Fitting a two-helix minibinder to a DUF7041 domain

The surface covered here is one face of a target helix and the loops at its two ends. The helix offers L11, I14, M15, C18 and A21, mostly greasy or small, with E17 and S22 among them. The loop before it runs from M1 to D8, and the loop after it includes S23 to L27. The target is a DUF7041 domain-containing protein from Araneoidea, a group of spiders, and the sequence may be only one domain of it.

Target sequence: MPIYNRADPALWFIMCECTFASSCLKLITESVTKFNYAVSGLPPEIASLVRNILTNPDKTDPYNHLKAGLLNRSSES

The binder is a 91-residue minibinder. Its helix 1 lies along the first loop and the target helix, and reaches the second loop near its far end. Its helix 2 covers the other side of the target helix.

Starting binder sequence: SQEMLQSFKQLYRILQKGLRRYKHVRKMKQDGDPEADAHIRAQLRAARKVRRYVRRYIRRHPNLSPAEQRILARIQRLNRRIVRAYAALLN

Modelled complex:
């Protein structure tokens, strides 16, 4: 997973998505799989910004819900 | 900033892996693998995001450092190679 970018989280998500597209063994397409990988790359202080999303992930599209939530909360800084 | 430069270097390495994967995806397509198109489209979707982001970043930052100018130019060239290579597989 790419190292989280506090200055520009949008760039970090682009890097994640490039990584998902370039997987050697199997294409990473499932939203839950992308969510789990993204969560594993979040520093603790960033995870706390979206704790409500991490504890109750969206049932339909958890990855994009996390991405939107984190980008919105980070832009207010 | 140092954090931005580090991320651009990471993005460049990720894109290199994407281009190296081209031969494997081309072979999947040639062999009739039903997943080949999904791999191609995922690469093109990611490459479009990279292109849009880098164009916007350069526009918003007219005073890029020489190091930033160099890595972003390399990203743009590599990303264009990725788009040309993968798009050709869908024709």
């Amino acid at each position: 997973m790419p190292i989280y970018n506090r200055a520009d989280p949008a760039l970090w998500f682009i890097m994640c998505e490039c990584t998902f597209a370039s997987s050697c063994l199997k294409l990473i397409t499932e939203s839950v799989t992308k969510f789990n990988y993204a969560v594993s790359g979040l520093p603790p202080e960033i995870a706390s910004l979206v704790r409500n999303i991490l504890t109750n992930p969206d049932k339909t599209d958890p990855y994009n819900h996390l991405k939107a939530g984190l980008l919105n909360r980070s832009s207010e800084s | 900033s140092q954090e931005m430069l580090q991320s651009f270097k990471q993005l460049y390495r990720i894109l290199q892996k994407g281009l190296r994967r081209y031969k494997h995806v081309r072979k999947m397509k040639q062999d009739g693998d039903p997943e080949a198109d999904a791999h191609i489209r995922a690469q093109l979707r990611a490459a479009r995001k990279v292109r849009r982001y880098v164009r916007r970043y350069i526009r918003r930052h007219p005073n890029l450092s020489p190091a930033e100018q160099r890595i972003l130019a390399r990203i743009q060239r590599l990303n264009r190679r990725i788009v040309r290579a993968y798009a050709a597989l869908l024709n």

The structures and the changes in binding described here are all predictions from a computational model; none was observed in an experiment.

The first trial makes two mutations, Q10E on helix 1 and H39R on helix 2. Q10 touches target I3 and hydrogen-bonds to its backbone, while H39 rests on target L27. Do they hurt or help binding to the target? They help, the model predicts, and both are kept in the working design. E10 still bonds to the I3 backbone and now touches P2 and M15. R39 stays on L27 and adds hydrogen bonds to the backbone of S23 and L25, perhaps because arginine is long and rich in hydrogen-bonding groups. The trial cannot divide the credit.

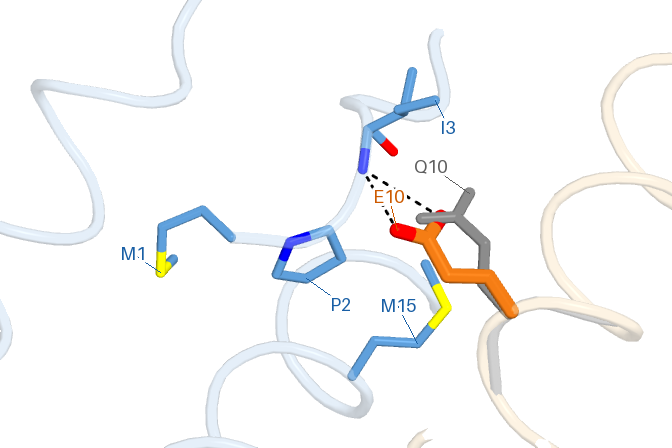
Q10E beside target residues M1, P2, I3 and M15, with the old side chain gray, the new one orange and the target blue. In every panel, a dashed line is a polar contact in that particular model; a bond that most other predictions lack is treated as absent in the text.

Next comes E3Q, near the start of helix 1. E3 touches target N5 and R6 and hydrogen-bonds to the R6 backbone. What is the net effect on binding? None to speak of, by prediction, so E3 stays. Q3 keeps only N5, and nearby M4 and S7 each lose a contact. The contacts alone would suggest a loss, so they do not explain the flat result.

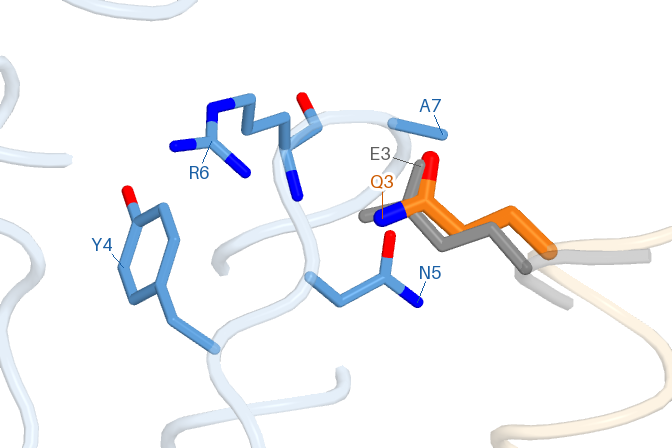
E3Q beside target residues Y4, N5, R6 and A7.

K17R changes one positive residue for another on helix 1, where K17 only grazes target S22. Does binding rise? Yes, it is predicted to rise, and R17 joins the working design. R17 itself makes only light contact with T19 and S22, while its neighbor R21 gains a hydrogen bond to the S22 backbone. That is slim evidence, and the cause remains unclear.

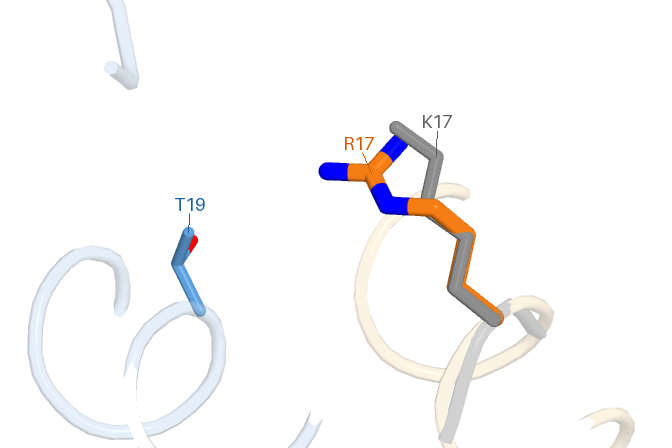
K17R beside target residue T19.

On helix 2, A46 is a small residue lying against target C18. Weaker or stronger, then: the binder with A46Y? Weaker, according to the model, and A46 is retained. Y46 reaches E17, C18 and A21, but A42 loses L27 and Q43 loses its packing on A21. The likely reason is bulk: a large ring may push neighbors out of a close fit.

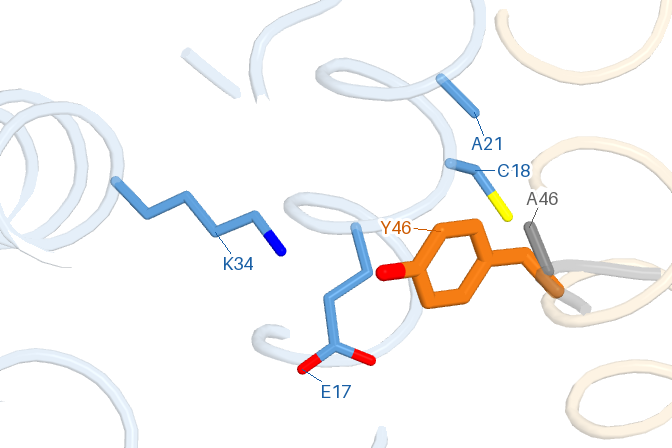
A46Y beside target residues E17, C18, A21 and K34.

Now E3Y and R21D are made together on helix 1. E3 holds N5 and the R6 backbone; R21 touches C24 and hydrogen-bonds to the S22 backbone. Hurt or help? They hurt, with a large predicted loss, and neither is kept. Y3 only brushes N5, while D21 finds S23 and its backbone instead. Tyrosine has no charged group to replace the glutamate's, which may matter, but the pair cannot show which mutation costs more.

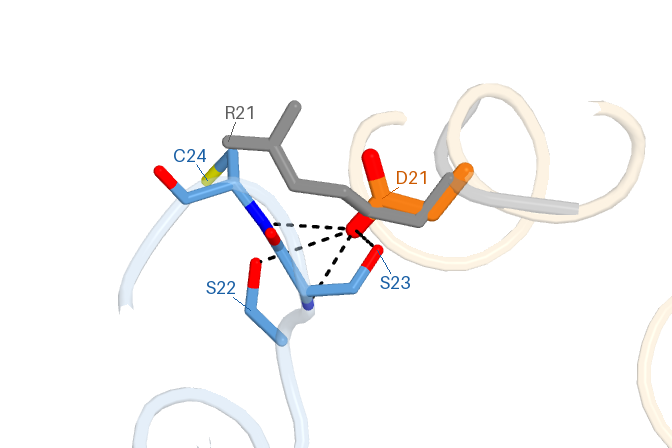
R21D beside target residues S22, S23 and C24.

E10H returns to the residue facing the first loop, where E10 touches P2 and M15 and hydrogen-bonds to the I3 backbone. The net effect? A predicted loss of binding, so E10 stays. H10 still meets P2 and M15, but its bond to I3 is gone. Losing that polar link is the probable reason.

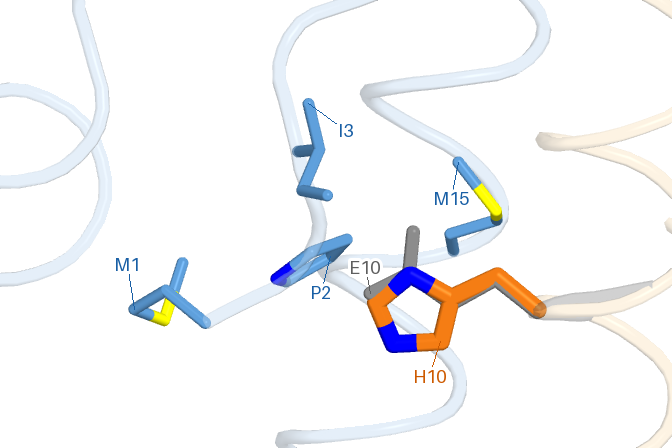
E10H beside target residues M1, P2, I3 and M15.

The next trial pairs M4R with I14Y. M4 lies on target A7 and D8, and I14 sits among P2, M15 and C18. Does binding rise? No, the model has it falling, and the working design is unchanged. R4 forms a salt bridge with D8, yet Y14 loses C18 and E3 loses its contacts with N5 and R6. The new charge pair may simply not repay those losses; the two mutations are not separated.

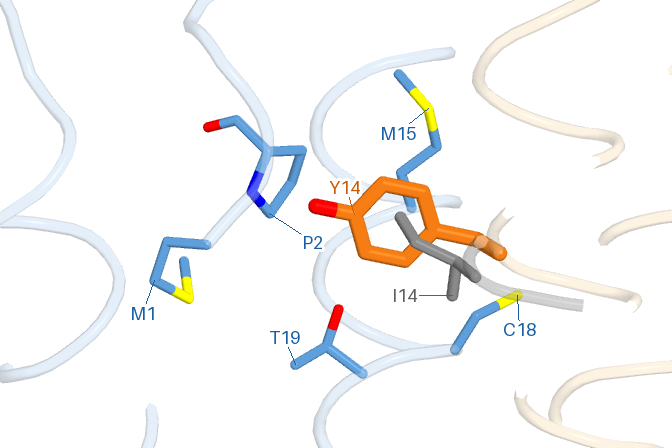
I14Y beside target residues M1, P2, M15, C18 and T19.

Suppose M4R is instead joined with E3Q, so that M4 again gives up A7 and D8, and E3 its hold on N5 and R6. Weaker or stronger? Weaker, by prediction, and both are set aside. Q3 and R4 make only slight contact with those same residues, and no salt bridge to D8 appears. Since E3Q alone was neutral in an earlier background, M4R is the likelier culprit, though this is not proved.

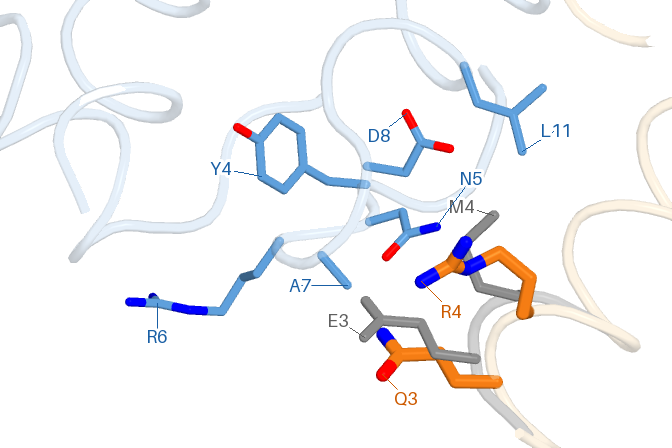
E3Q and M4R beside target residues Y4, N5, R6, A7, D8 and L11.

E10M and A42P come together, one on each helix. E10 has its I3 backbone bond and its contacts with P2 and M15; A42 nestles against A21 and L27. Do they help? They hurt, and the predicted loss is large, so both are dropped. M10 touches P2 and I3 without the hydrogen bond, P42 only skims A21, and R39 loses both backbone bonds. Proline tends to disturb a helix, which may contribute.

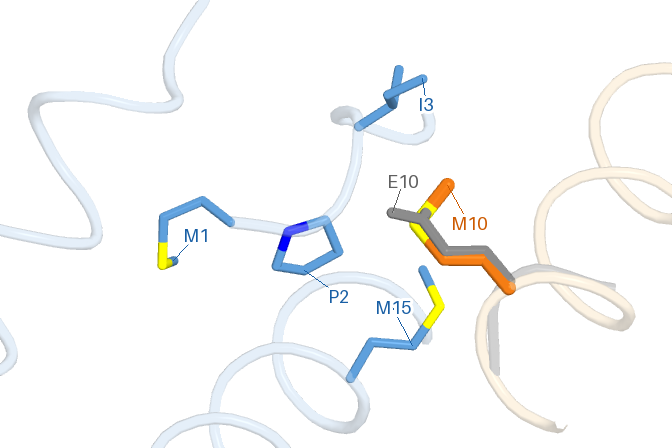
E10M beside target residues M1, P2, I3 and M15.

What if A42, with the same two neighbors, A21 and L27, becomes glycine? The net effect of A42G is a modelled loss of binding, and alanine remains. G42 has just a faint contact with A21. Glycine has no side chain, so the likely cost is the small greasy contact that alanine supplied.

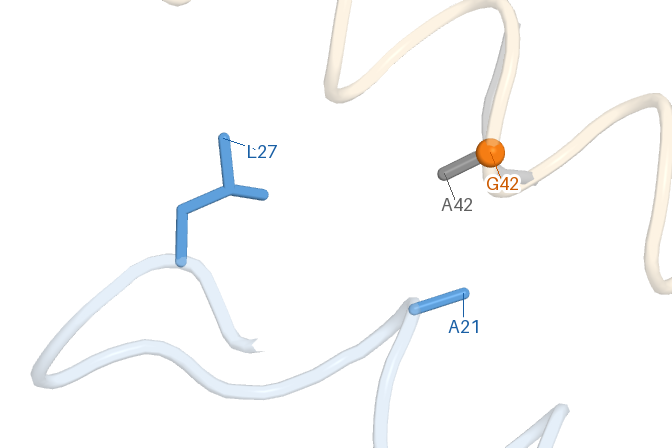
A42G beside target residues A21 and L27.

S7R and R39Q are tried as a pair. S7 hydrogen-bonds to N5 and touches M15; R39 covers L27 and bonds to the backbone of S23 and L25. Does binding rise? No, it falls far in the prediction, and neither mutation is adopted. R7 touches N5 without the bond, E3 loses N5 and R6, and Q39 keeps only L27. Glutamine is shorter and uncharged, which may explain its lost bonds, but the shares of blame are unknown.

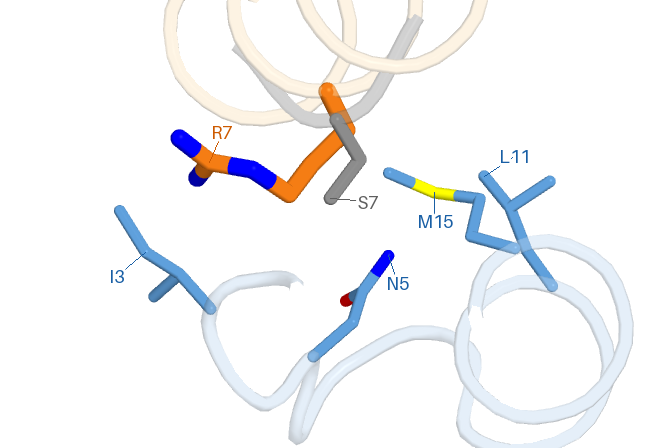
S7R beside target residues I3, N5, L11 and M15.

A38, one residue before R39, has only a light touch on L27. Weaker or stronger with A38V? Weaker, the model expects, so A38 stays. V38 sits more firmly on L27, but R39 loses its L25 bond, A42 loses L27 and Q43 loses its bond to S22. The extra bulk may disturb these better-placed neighbors.

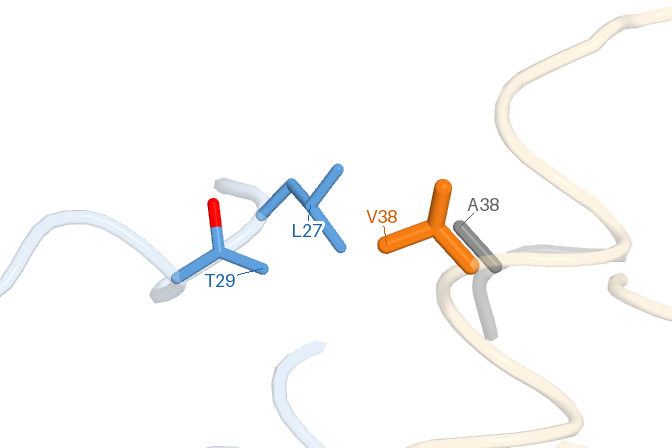
A38V beside target residues L27 and T29.

R39L tests that arginine alone, with its L27 contact and its bonds to the backbone of S23 and L25. Hurt or help? It hurts, with a large predicted drop, and R39 is kept. L39 still covers L27 but makes no hydrogen bonds, and Q43 loses its own to A21 and S22. A greasy side chain cannot replace arginine's polar reach, the probable cause.

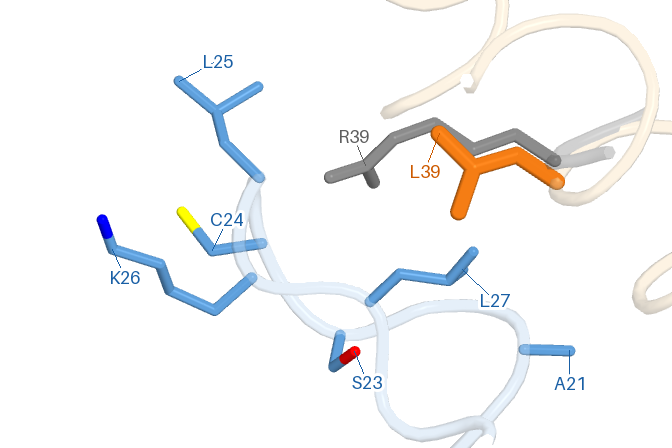
R39L beside target residues A21, S23, C24, L25, K26 and L27.

E10Q restores the original residue at 10, and E35H joins it. E10 has its familiar place by P2, M15 and the I3 backbone, while E35 lightly touches K26 and L27. The net effect is a predicted loss, and both glutamates stay. Q10 keeps the I3 bond but trades M15 for I3, and H35 has no lasting contact. Losing a negative charge near K26 may matter, but the mutations were not tested apart.

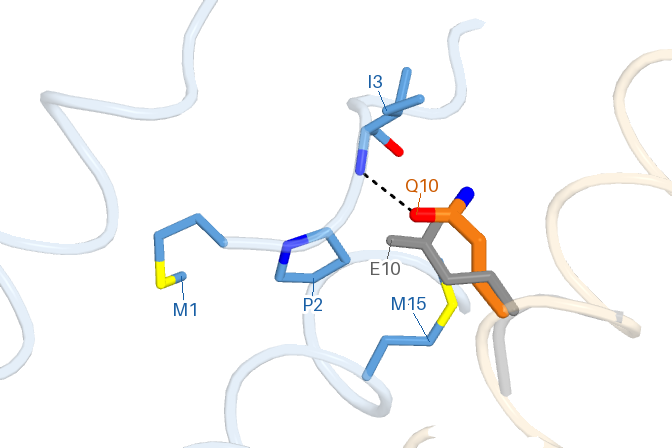
E10Q beside target residues M1, P2, I3 and M15.

R21M and H24R are next, toward the far end of helix 1. R21 bonds to the S22 backbone and touches C24; H24 has no stable contact. Does binding rise? Yes, in the prediction, and both enter the working design. M21 settles on S22 and S23, while R24 touches C24 and bonds to its backbone. Arginine's reach may let position 24 take over the polar role, though the gain belongs to the pair.

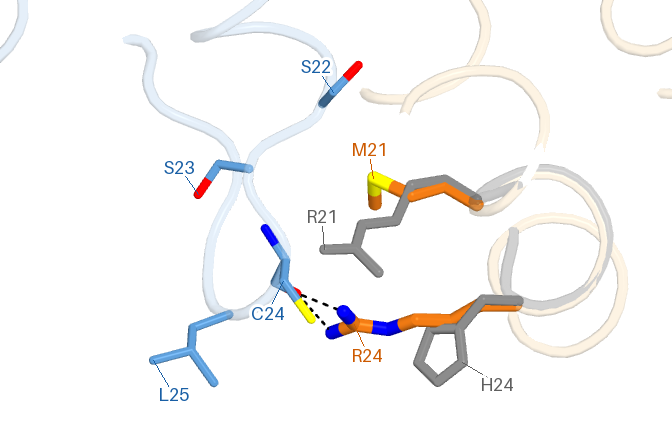
R21M and H24R beside target residues S22, S23, C24 and L25.

In this new background A46, still against C18, is again changed by A46Y. Weaker or stronger? Weaker once more, by the model's estimate, and alanine stays. Y46 reaches E17 and A21 but loses C18, and Q43 again loses its packing on A21. Crowding remains the simplest reading.

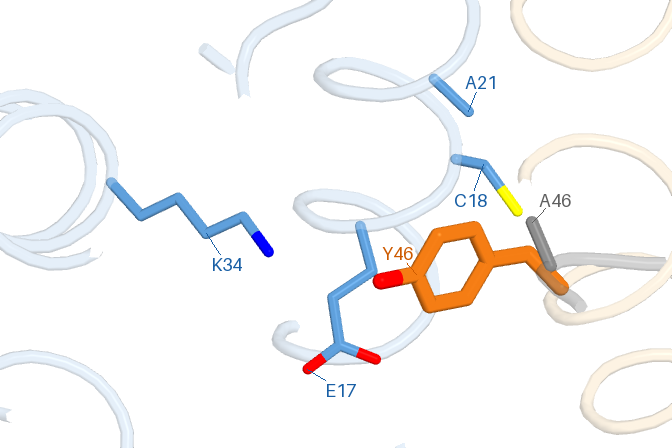
A46Y beside target residues E17, C18, A21 and K34.

The last working design is therefore the best overall. It carries Q10E, K17R, R21M, H24R and H39R, and is predicted to bind far better than the start, with a confidently modelled interface.

Final binder sequence: SQEMLQSFKELYRILQRGLRMYKRVRKMKQDGDPEADARIRAQLRAARKVRRYVRRYIRRHPNLSPAEQRILARIQRLNRRIVRAYAALLN

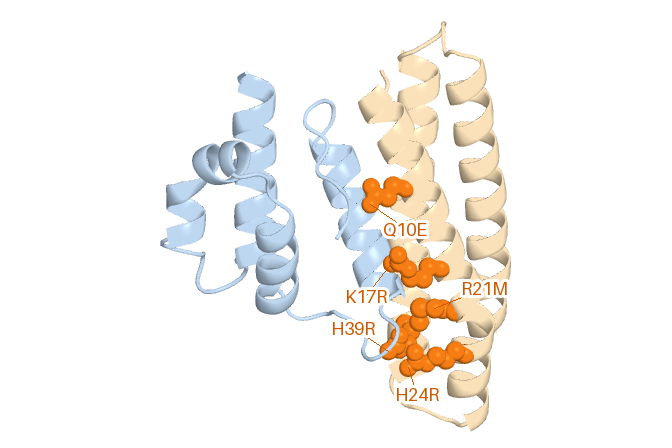
The whole final complex, with the target pale blue, the binder pale orange and the side chains that differ from the start shown as orange spheres.

What does this target want from a binder? The predictions favor a long, positive side chain at position 39, lying on L27 and bonding to the loop backbone; leucine alone is costly there. At position 10 they favor glutamate, which bonds to the I3 backbone beside P2 and M15. Histidine alone does worse, and methionine and glutamine did worse only in company. Near the target helix, positions 38, 42 and 46 favor alanine: valine at 38, glycine at 42 and tyrosine at 46 each lose binding on their own. Arginine is favored at 17, for reasons the contacts leave open, and methionine at 21 with arginine at 24 works as a pair. Position 3 tolerates glutamine. Keeping M4, S7 and I14 is prudent, but their replacements were never tested alone. K49, in a salt bridge with E17, and Y53, hydrogen-bonded to D8, look useful but were not varied. Above all, avoid bulk against the target helix and avoid giving up hydrogen bonds to the loops for greasy contact alone.